The target was a response regulator from Azospirillum.

Target sequence: MQIMIVEDDAVAALSFETILRFHGHEIIGPFSCPSDVFKALQGGIPDLVLMNIDLKGNASGLDCARVLFKRYGIPVVFISGDADKAQLGRDVALGYMPKPMSENTMLSGMHAIEELMQGRTPKHIPAGLEVFQHP

Starting nanobody, numbered sequentially along the chain: EVQLVESGGGLVQAGGSLRLSCVASGIDLSSYKLAWYRQPPGNERDWVATINPRFELYADSVKGRFTVSRDNAKNTLYLQMNSLEPEDTATYYCWDWKHRIWGQGTLVTVSS

This is the structural model for those sequences.
């Protein structure tokens, strides 16, 4: 898949990018702010956005995700250490993955997300991944 | 060469209907995620509808009025637009996630 990463922690962003590229995904970003995300969309629509909810400064990962889904129709998965905050985006995201997370959790979570995006029920949902109620 | 060509746009009065077509050449659309987008005059492209092999999704502004479908034998994506409103005026584009290409667009104008 072509995956856009929005994460302002450079170490986490590099880790996510490295793991996903090694497993055959194409990465757009990582980006640390929403304005760069919307500039990149002029070149095409990615398959999925991995969105850190807790972006620094005045930026809001929830607000960005709402624009990405409602205006651009792009599936969003949150990355968060705050499950209650992720719930505020149930109407616009496929789900969320925990922070911190292991490489194995990320890969298992991405497999489950890919099945959801294809309209299938995932056979396995790793601990800490929560799927919200629509494809 | 891979191309997507939209057609079926035109001028219609509010409350009317149109069906848009997106015909692919050089590629097979039968198993891929496809979408309709629209660009209102002076605005950015907005998502309208997505079709996967197993389900369809719609933007809130068109839900219940527009229907996306595909005909694999004709290699064609459709958008049936009913109960059109002036705010639906836009150039409509199809998008193919597999090949990451846009069509050239077809203009829909809805008069009050």
């Amino acid at each position: 898949m072509q995956i856009m990463i929005v994460e302002d922690d450079a170490v986490a962003a590099l880790s996510f990018e490295t793991i996903l590229r090694f497993h055959g995904h194409e990465i757009i970003g990582p980006f640390s702010c929403p304005s760069d995300v919307f500039k990149a969309l002029q070149g095409g629509i990615p398959d999925l956005v991995l969105m850190n909810i807790d972006l620094k400064g005045n930026a809001s990962g929830l607000d960005c995700a709402r624009v990405l889904f409602k205006r651009y129709g792009i599936p969003v998965v949150f990355i968060s250490g705050d499950a209650d905050k992720a719930q505020l985006g149930r109407d616009v995201a496929l789900g969320y993955m925990p922070k911190p997370m292991s490489e194995n959790t990320m890969l298992s979570g991405m497999h489950a997300i890919e099945e959801l995006m294809q309209g299938r029920t995932p056979k396995h949902i790793p601990a800490g991944l929560e799927v919200f109620q629509h494809p | 060469e891979v191309q997507l060509v939209e057609s079926g746009g035109g001028l219609v009065q509010a409350g009317g209907s149109l069906r848009l077509s997106c015909v692919a050449s050089g590629i097979d659309l039968s198993s891929y995620k496809l979408a309709w987008y629209r660009q209102p005059p002076g605005n950015e492209r907005d998502w309208v509808a997505t079709i996967n092999p197993r389900f369809e999704l719609y933007a809130d502004s068109v839900k219940g009025r527009f229907t996306v479908s595909r005909d694999n034998a004709k290699n064609t994506l459709y958008l049936q637009m009913n109960s059109l409103e002036p705010e639906d005026t836009a150039t409509y584009y199809c998008w193919d996630w597999k090949h990451r290409i846009w069509g050239q667009g077809t203009l829909v104008t809805v008069s009050s």

All structures and binding outcomes below were predicted by computer, not measured.

## Step 1: W95Q

The first substitution was W to Q at position 95 in CDR3, where the tryptophan lay against target G44 and I45. The modelled interaction got far weaker, and the starting design remained the incumbent. The variant could not be placed reliably on the target, probably because a small polar amide cannot cover I45 as a broad ring does.

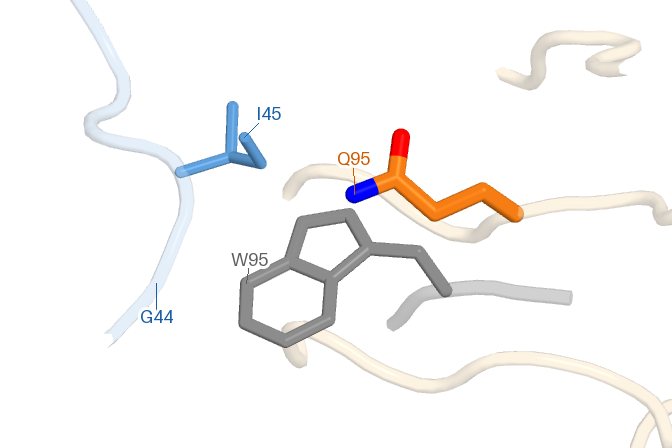
W95Q beside target G44 and I45, with the old side chain gray, the new one orange and target residues blue, as in all close-ups. Here and below, any dashes link polar atoms that lie close in one sampled model; the text follows the consensus of the predictions, so the two can differ.

## Step 2: F55M

Next came F to M at position 55 in CDR2, which rested on target M117, G119 and P135. Predicted binding was essentially unchanged, and the incumbent stayed. Methionine only grazed target L116, M117 and G119, suggesting that close packing here contributed little in this design.

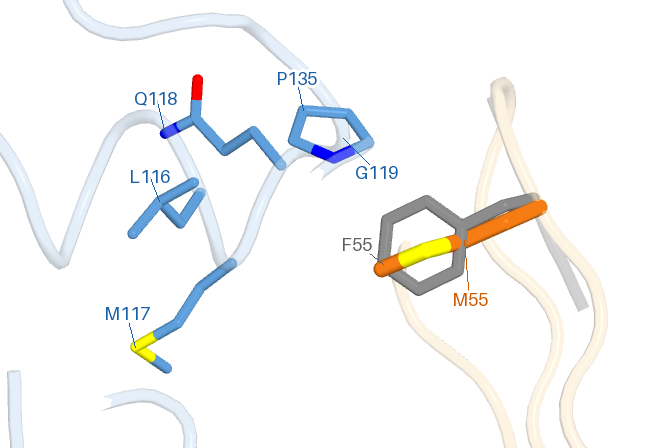
F55M near target L116, M117, G119 and P135.

## Step 3: R100I

R to I at position 100 replaced a CDR3 arginine that packed against and hydrogen-bonded to target Q2, bonded to the I45 backbone and formed a salt bridge with D47. The variant underperformed badly in silico and was dropped. No dependable binding mode emerged, likely because isoleucine offers none of arginine's hydrogen-bonding groups.

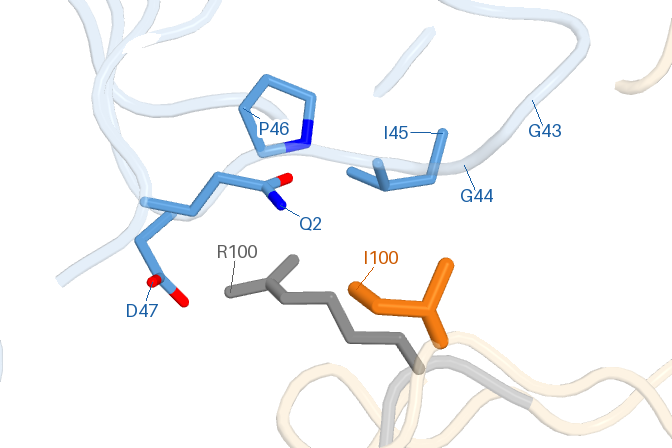
R100I laid onto the earlier design's pose, near target Q2, I45 and D47.

## Step 4: N52K

In CDR2, N to K at position 52 changed a residue that hydrogen-bonded to the backbone of target M117. The modelled interaction weakened, so asparagine stayed. Lysine kept that bond, and binder D60 gained a salt bridge with target K70, but binder F55 left target P135 and binder R100 lost its salt bridge with target D47. The longer side chain may have nudged the interface out of position.

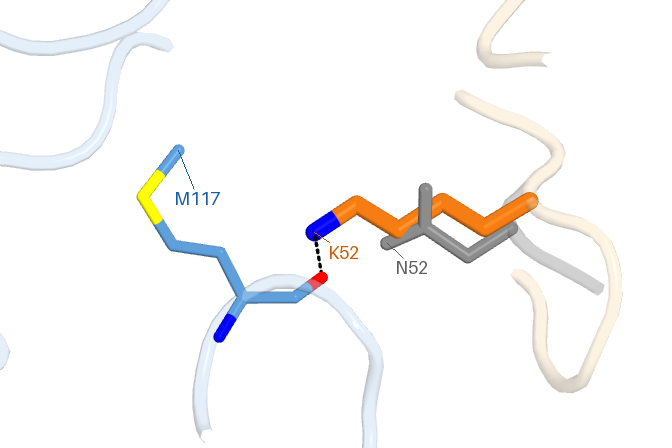
N52K beside target M117.

## Step 5: N52L

N to L at position 52 replaced the same backbone-bonding asparagine. It underperformed the incumbent in silico and was discarded. Leucine hardly reached target M117, while binder R54 and F55 came away from target R120 and M117, respectively. Taken with lysine, this suggested that both compactness and polarity mattered here.

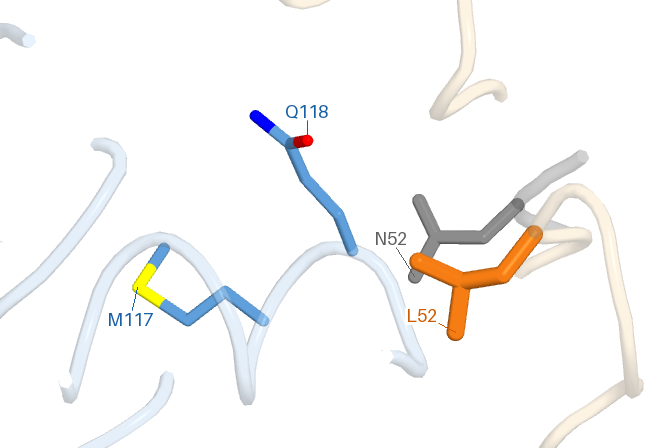
N52L near target M117 and Q118.

## Step 6: W97V

W to V at position 97 altered a CDR3 residue that packed against target I45 and D47 and hydrogen-bonded to the I45 and P46 backbone. Modelled binding became much weaker, and the incumbent stood. The prediction found no convincing placement, presumably because valine lacks both the large surface and the NH donor of tryptophan's ring.

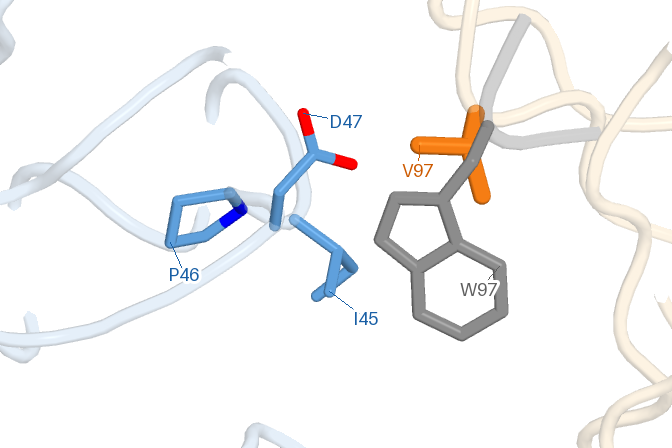
W97V beside target I45, P46 and D47.

## Step 7: R54F

With R to F at position 54, CDR2 gave up an arginine that lay against target G119 and R120, close to the latter's positive charge. The result was a weaker modelled interaction, and it was not kept. Phenylalanine settled on target Q118 and G119, and binder F55 lost its packing on target M117. Removing the like charge was not enough; this loop may prefer a long, flexible, polar neighbor.

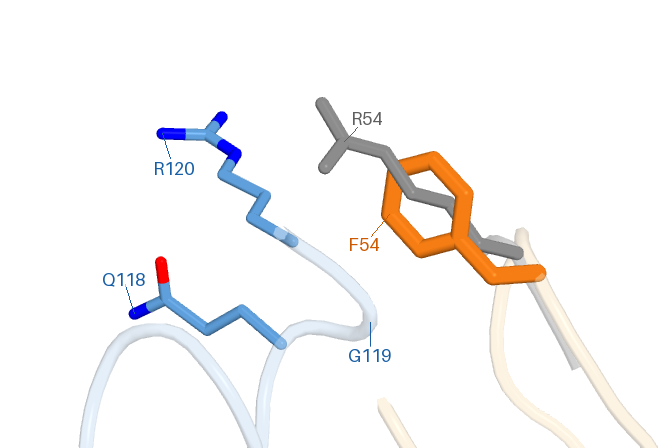
R54F beside target Q118, G119 and R120.

## Step 8: R100L

R to L at position 100 replaced the arginine linking target Q2, I45 and D47. In silico, it underperformed by a wide margin, leaving the incumbent in place. As with isoleucine, the complex had no trustworthy arrangement, which pointed to the missing polar head rather than side-chain branching.

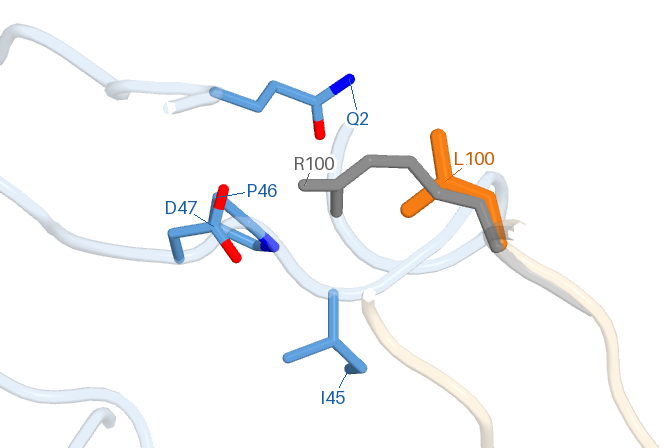
R100L laid onto the earlier design's pose, near target Q2, I45 and D47.

## Step 9: S31G

S to G at position 31 changed a CDR1 residue with no persistent target contact. The modelled interaction got stronger, and this became the incumbent. Glycine made no steady contact either. Elsewhere, binder D60 formed a salt bridge with target K70, binder R54 no longer held its charge near target R120, and binder F55 left target M117. Extra backbone freedom may have let the loop resettle, but the contacts gave no direct explanation.

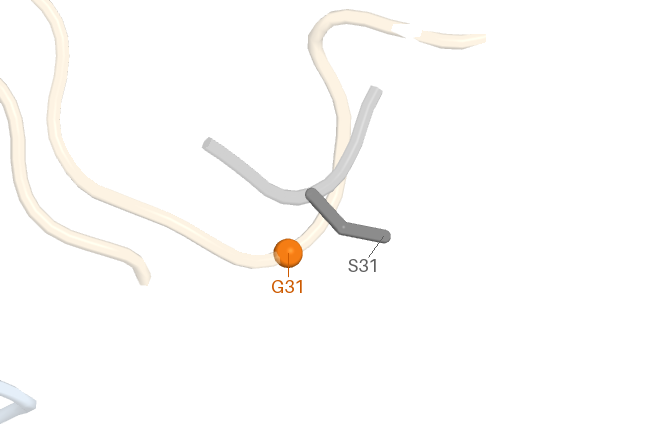
S31G, with no target residue close enough to be drawn.

## Step 10: Y32S

Next door, Y to S at position 32 replaced a tyrosine that hydrogen-bonded to target D47 in the incumbent. This underperformed in silico, so tyrosine was retained. Serine had no lasting contact, and the nanobody sat differently on the target. Its hydroxyl probably lay too close to the backbone to reach D47.

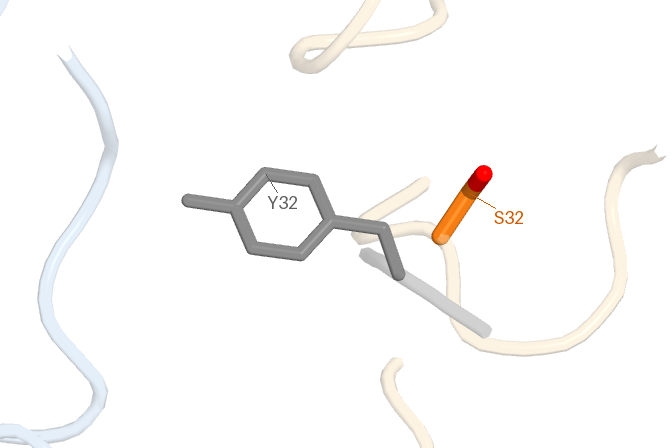
Y32S with the old binder laid onto the new pose and no target residue close enough to be drawn.

## Step 11: K33R

Also in CDR1, K to R at position 33 changed a lysine that only brushed target D47, P75 and M117. The variant outperformed the incumbent in silico and replaced it. Arginine formed a salt bridge with D47 and hydrogen-bonded to its backbone. With the charge unchanged, the gain likely came from the longer reach and broader head group.

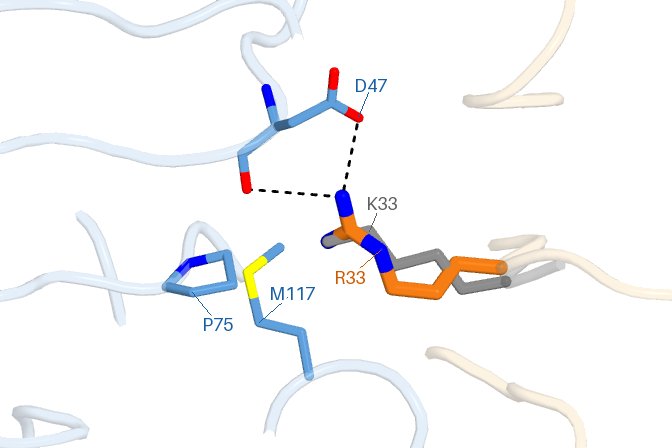
K33R near target D47, P75 and M117.

## Step 12: F55L

F to L at position 55 replaced a ring that now rested on target G119 and P135. The modelled interaction held about level, and the incumbent was kept. Leucine packed only on G119, and binder Y37 lost its packing on target I45. As with methionine, a nonaromatic hydrophobic residue seemed adequate in this setting.

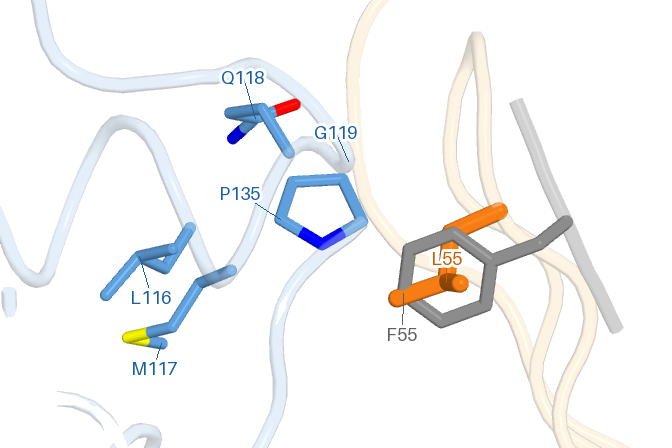
F55L near target G119 and P135.

## Step 13: L57R

L to R at position 57 changed a CDR2 leucine that scarcely met target F69 and P135. Predicted binding strengthened, making this the new incumbent. Arginine lay against target F69 and hydrogen-bonded to the G73 backbone, plausibly because it combines a long nonpolar stem with a polar tip. Binder Y32 and R33 gained packing on target M117, and R33 also on P75, while binder R54 and F55 left target R120 and G119, respectively.

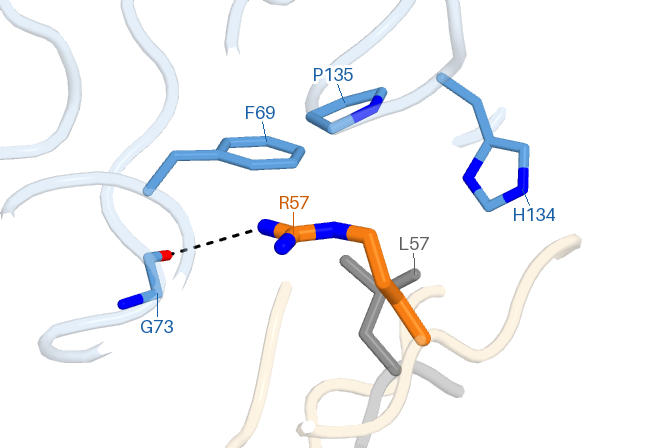
L57R near target F69, G73 and P135.

## Step 14: F55L with R57 present

F to L at position 55 was tried again, with the phenylalanine now lying against target H134. This time the modelled interaction got weaker, and the substitution was rejected. Leucine packed on target P135 instead, binder Y32 lost packing on target M117 and Q118, and binder R33 left target P75. The ring had apparently gained a role once R57 shifted the surrounding contacts.

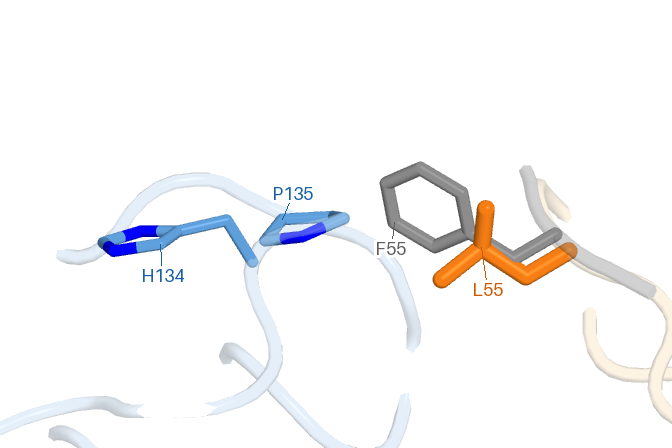
F55L beside target H134 and P135.

## Step 15: R54I

R to I at position 54 replaced an arginine that by now packed on target G119 and hydrogen-bonded to T121. The incumbent stayed, as the variant heavily underperformed in silico. Isoleucine lay against target G119 and R120 without the hydrogen bond. Binder F55 gained target P135, but binder Y32, R33 and P53 lost packing on target M117, P75 and Q118, respectively. Like phenylalanine, isoleucine probably lacked the flexibility and polar tip this site favored.

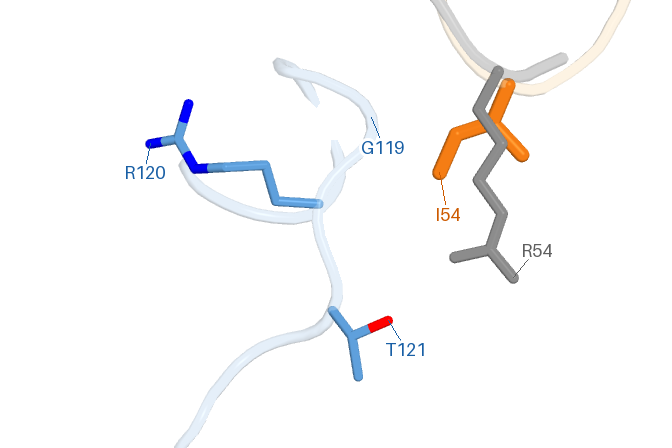
R54I beside target G119, R120 and T121.

## Step 16: R100K

R to K at position 100 conserved the charge of the arginine engaging target Q2, I45 and D47. Modelled binding got far weaker, and arginine was retained. Lysine kept the D47 salt bridge and Q2 packing but lost the hydrogen bonds to Q2 and the I45 backbone. Binder R33 and N52 gained contacts with target D47 and M117, respectively, but binder Y32 and R33 shed packing around target M117 and P75, and binder R54 neared target R120's like charge. Charge alone seemed insufficient: arginine's forked head can bond in several directions at once.

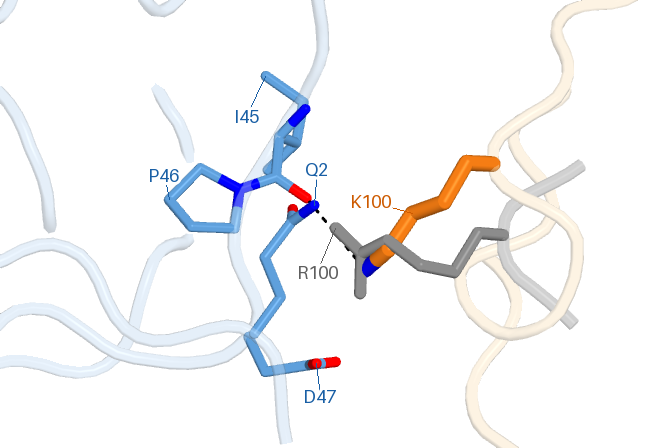
R100K near target Q2, I45 and D47.

## What this target wants

The best design carried S31G, K33R and L57R, and far outperformed the start in silico, with a confidently predicted interface.

Final sequence: EVQLVESGGGLVQAGGSLRLSCVASGIDLSGYRLAWYRQPPGNERDWVATINPRFERYADSVKGRFTVSRDNAKNTLYLQMNSLEPEDTATYYCWDWKHRIWGQGTLVTVSS

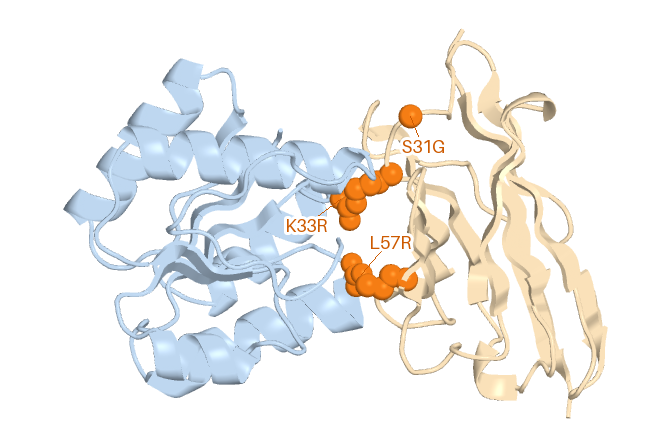
The final complex, target pale blue and binder pale orange, with side chains that differ from the start as orange spheres.

The predictions favored a CDR3 anchor around target Q2, I45 and D47: large aromatic rings at binder positions 95 and 97, and arginine specifically at 100. The framework also contributed, though untested by substitution. Binder W102 covered target I45, Y37 and W47 lay on target Y72, and acidic E44, D46 and D60 paired with target R71 and K70.

In CDR1, the models preferred glycine at 31, tyrosine at 32 to reach target D47, and arginine at 33, which finally packed on target P75 and M117 without its earlier salt bridge. In CDR2, they favored compact, polar asparagine at 52, arginine at 54 near target G119 and T121, and arginine at 57 against target F69 and G73. With R57 present, phenylalanine was preferred at 55, beside target H134.

The predictions argued against shrinking the CDR3 tryptophans or Y32, placing hydrophobic residues at 52, 54 or 100, and treating lysine as interchangeable with arginine.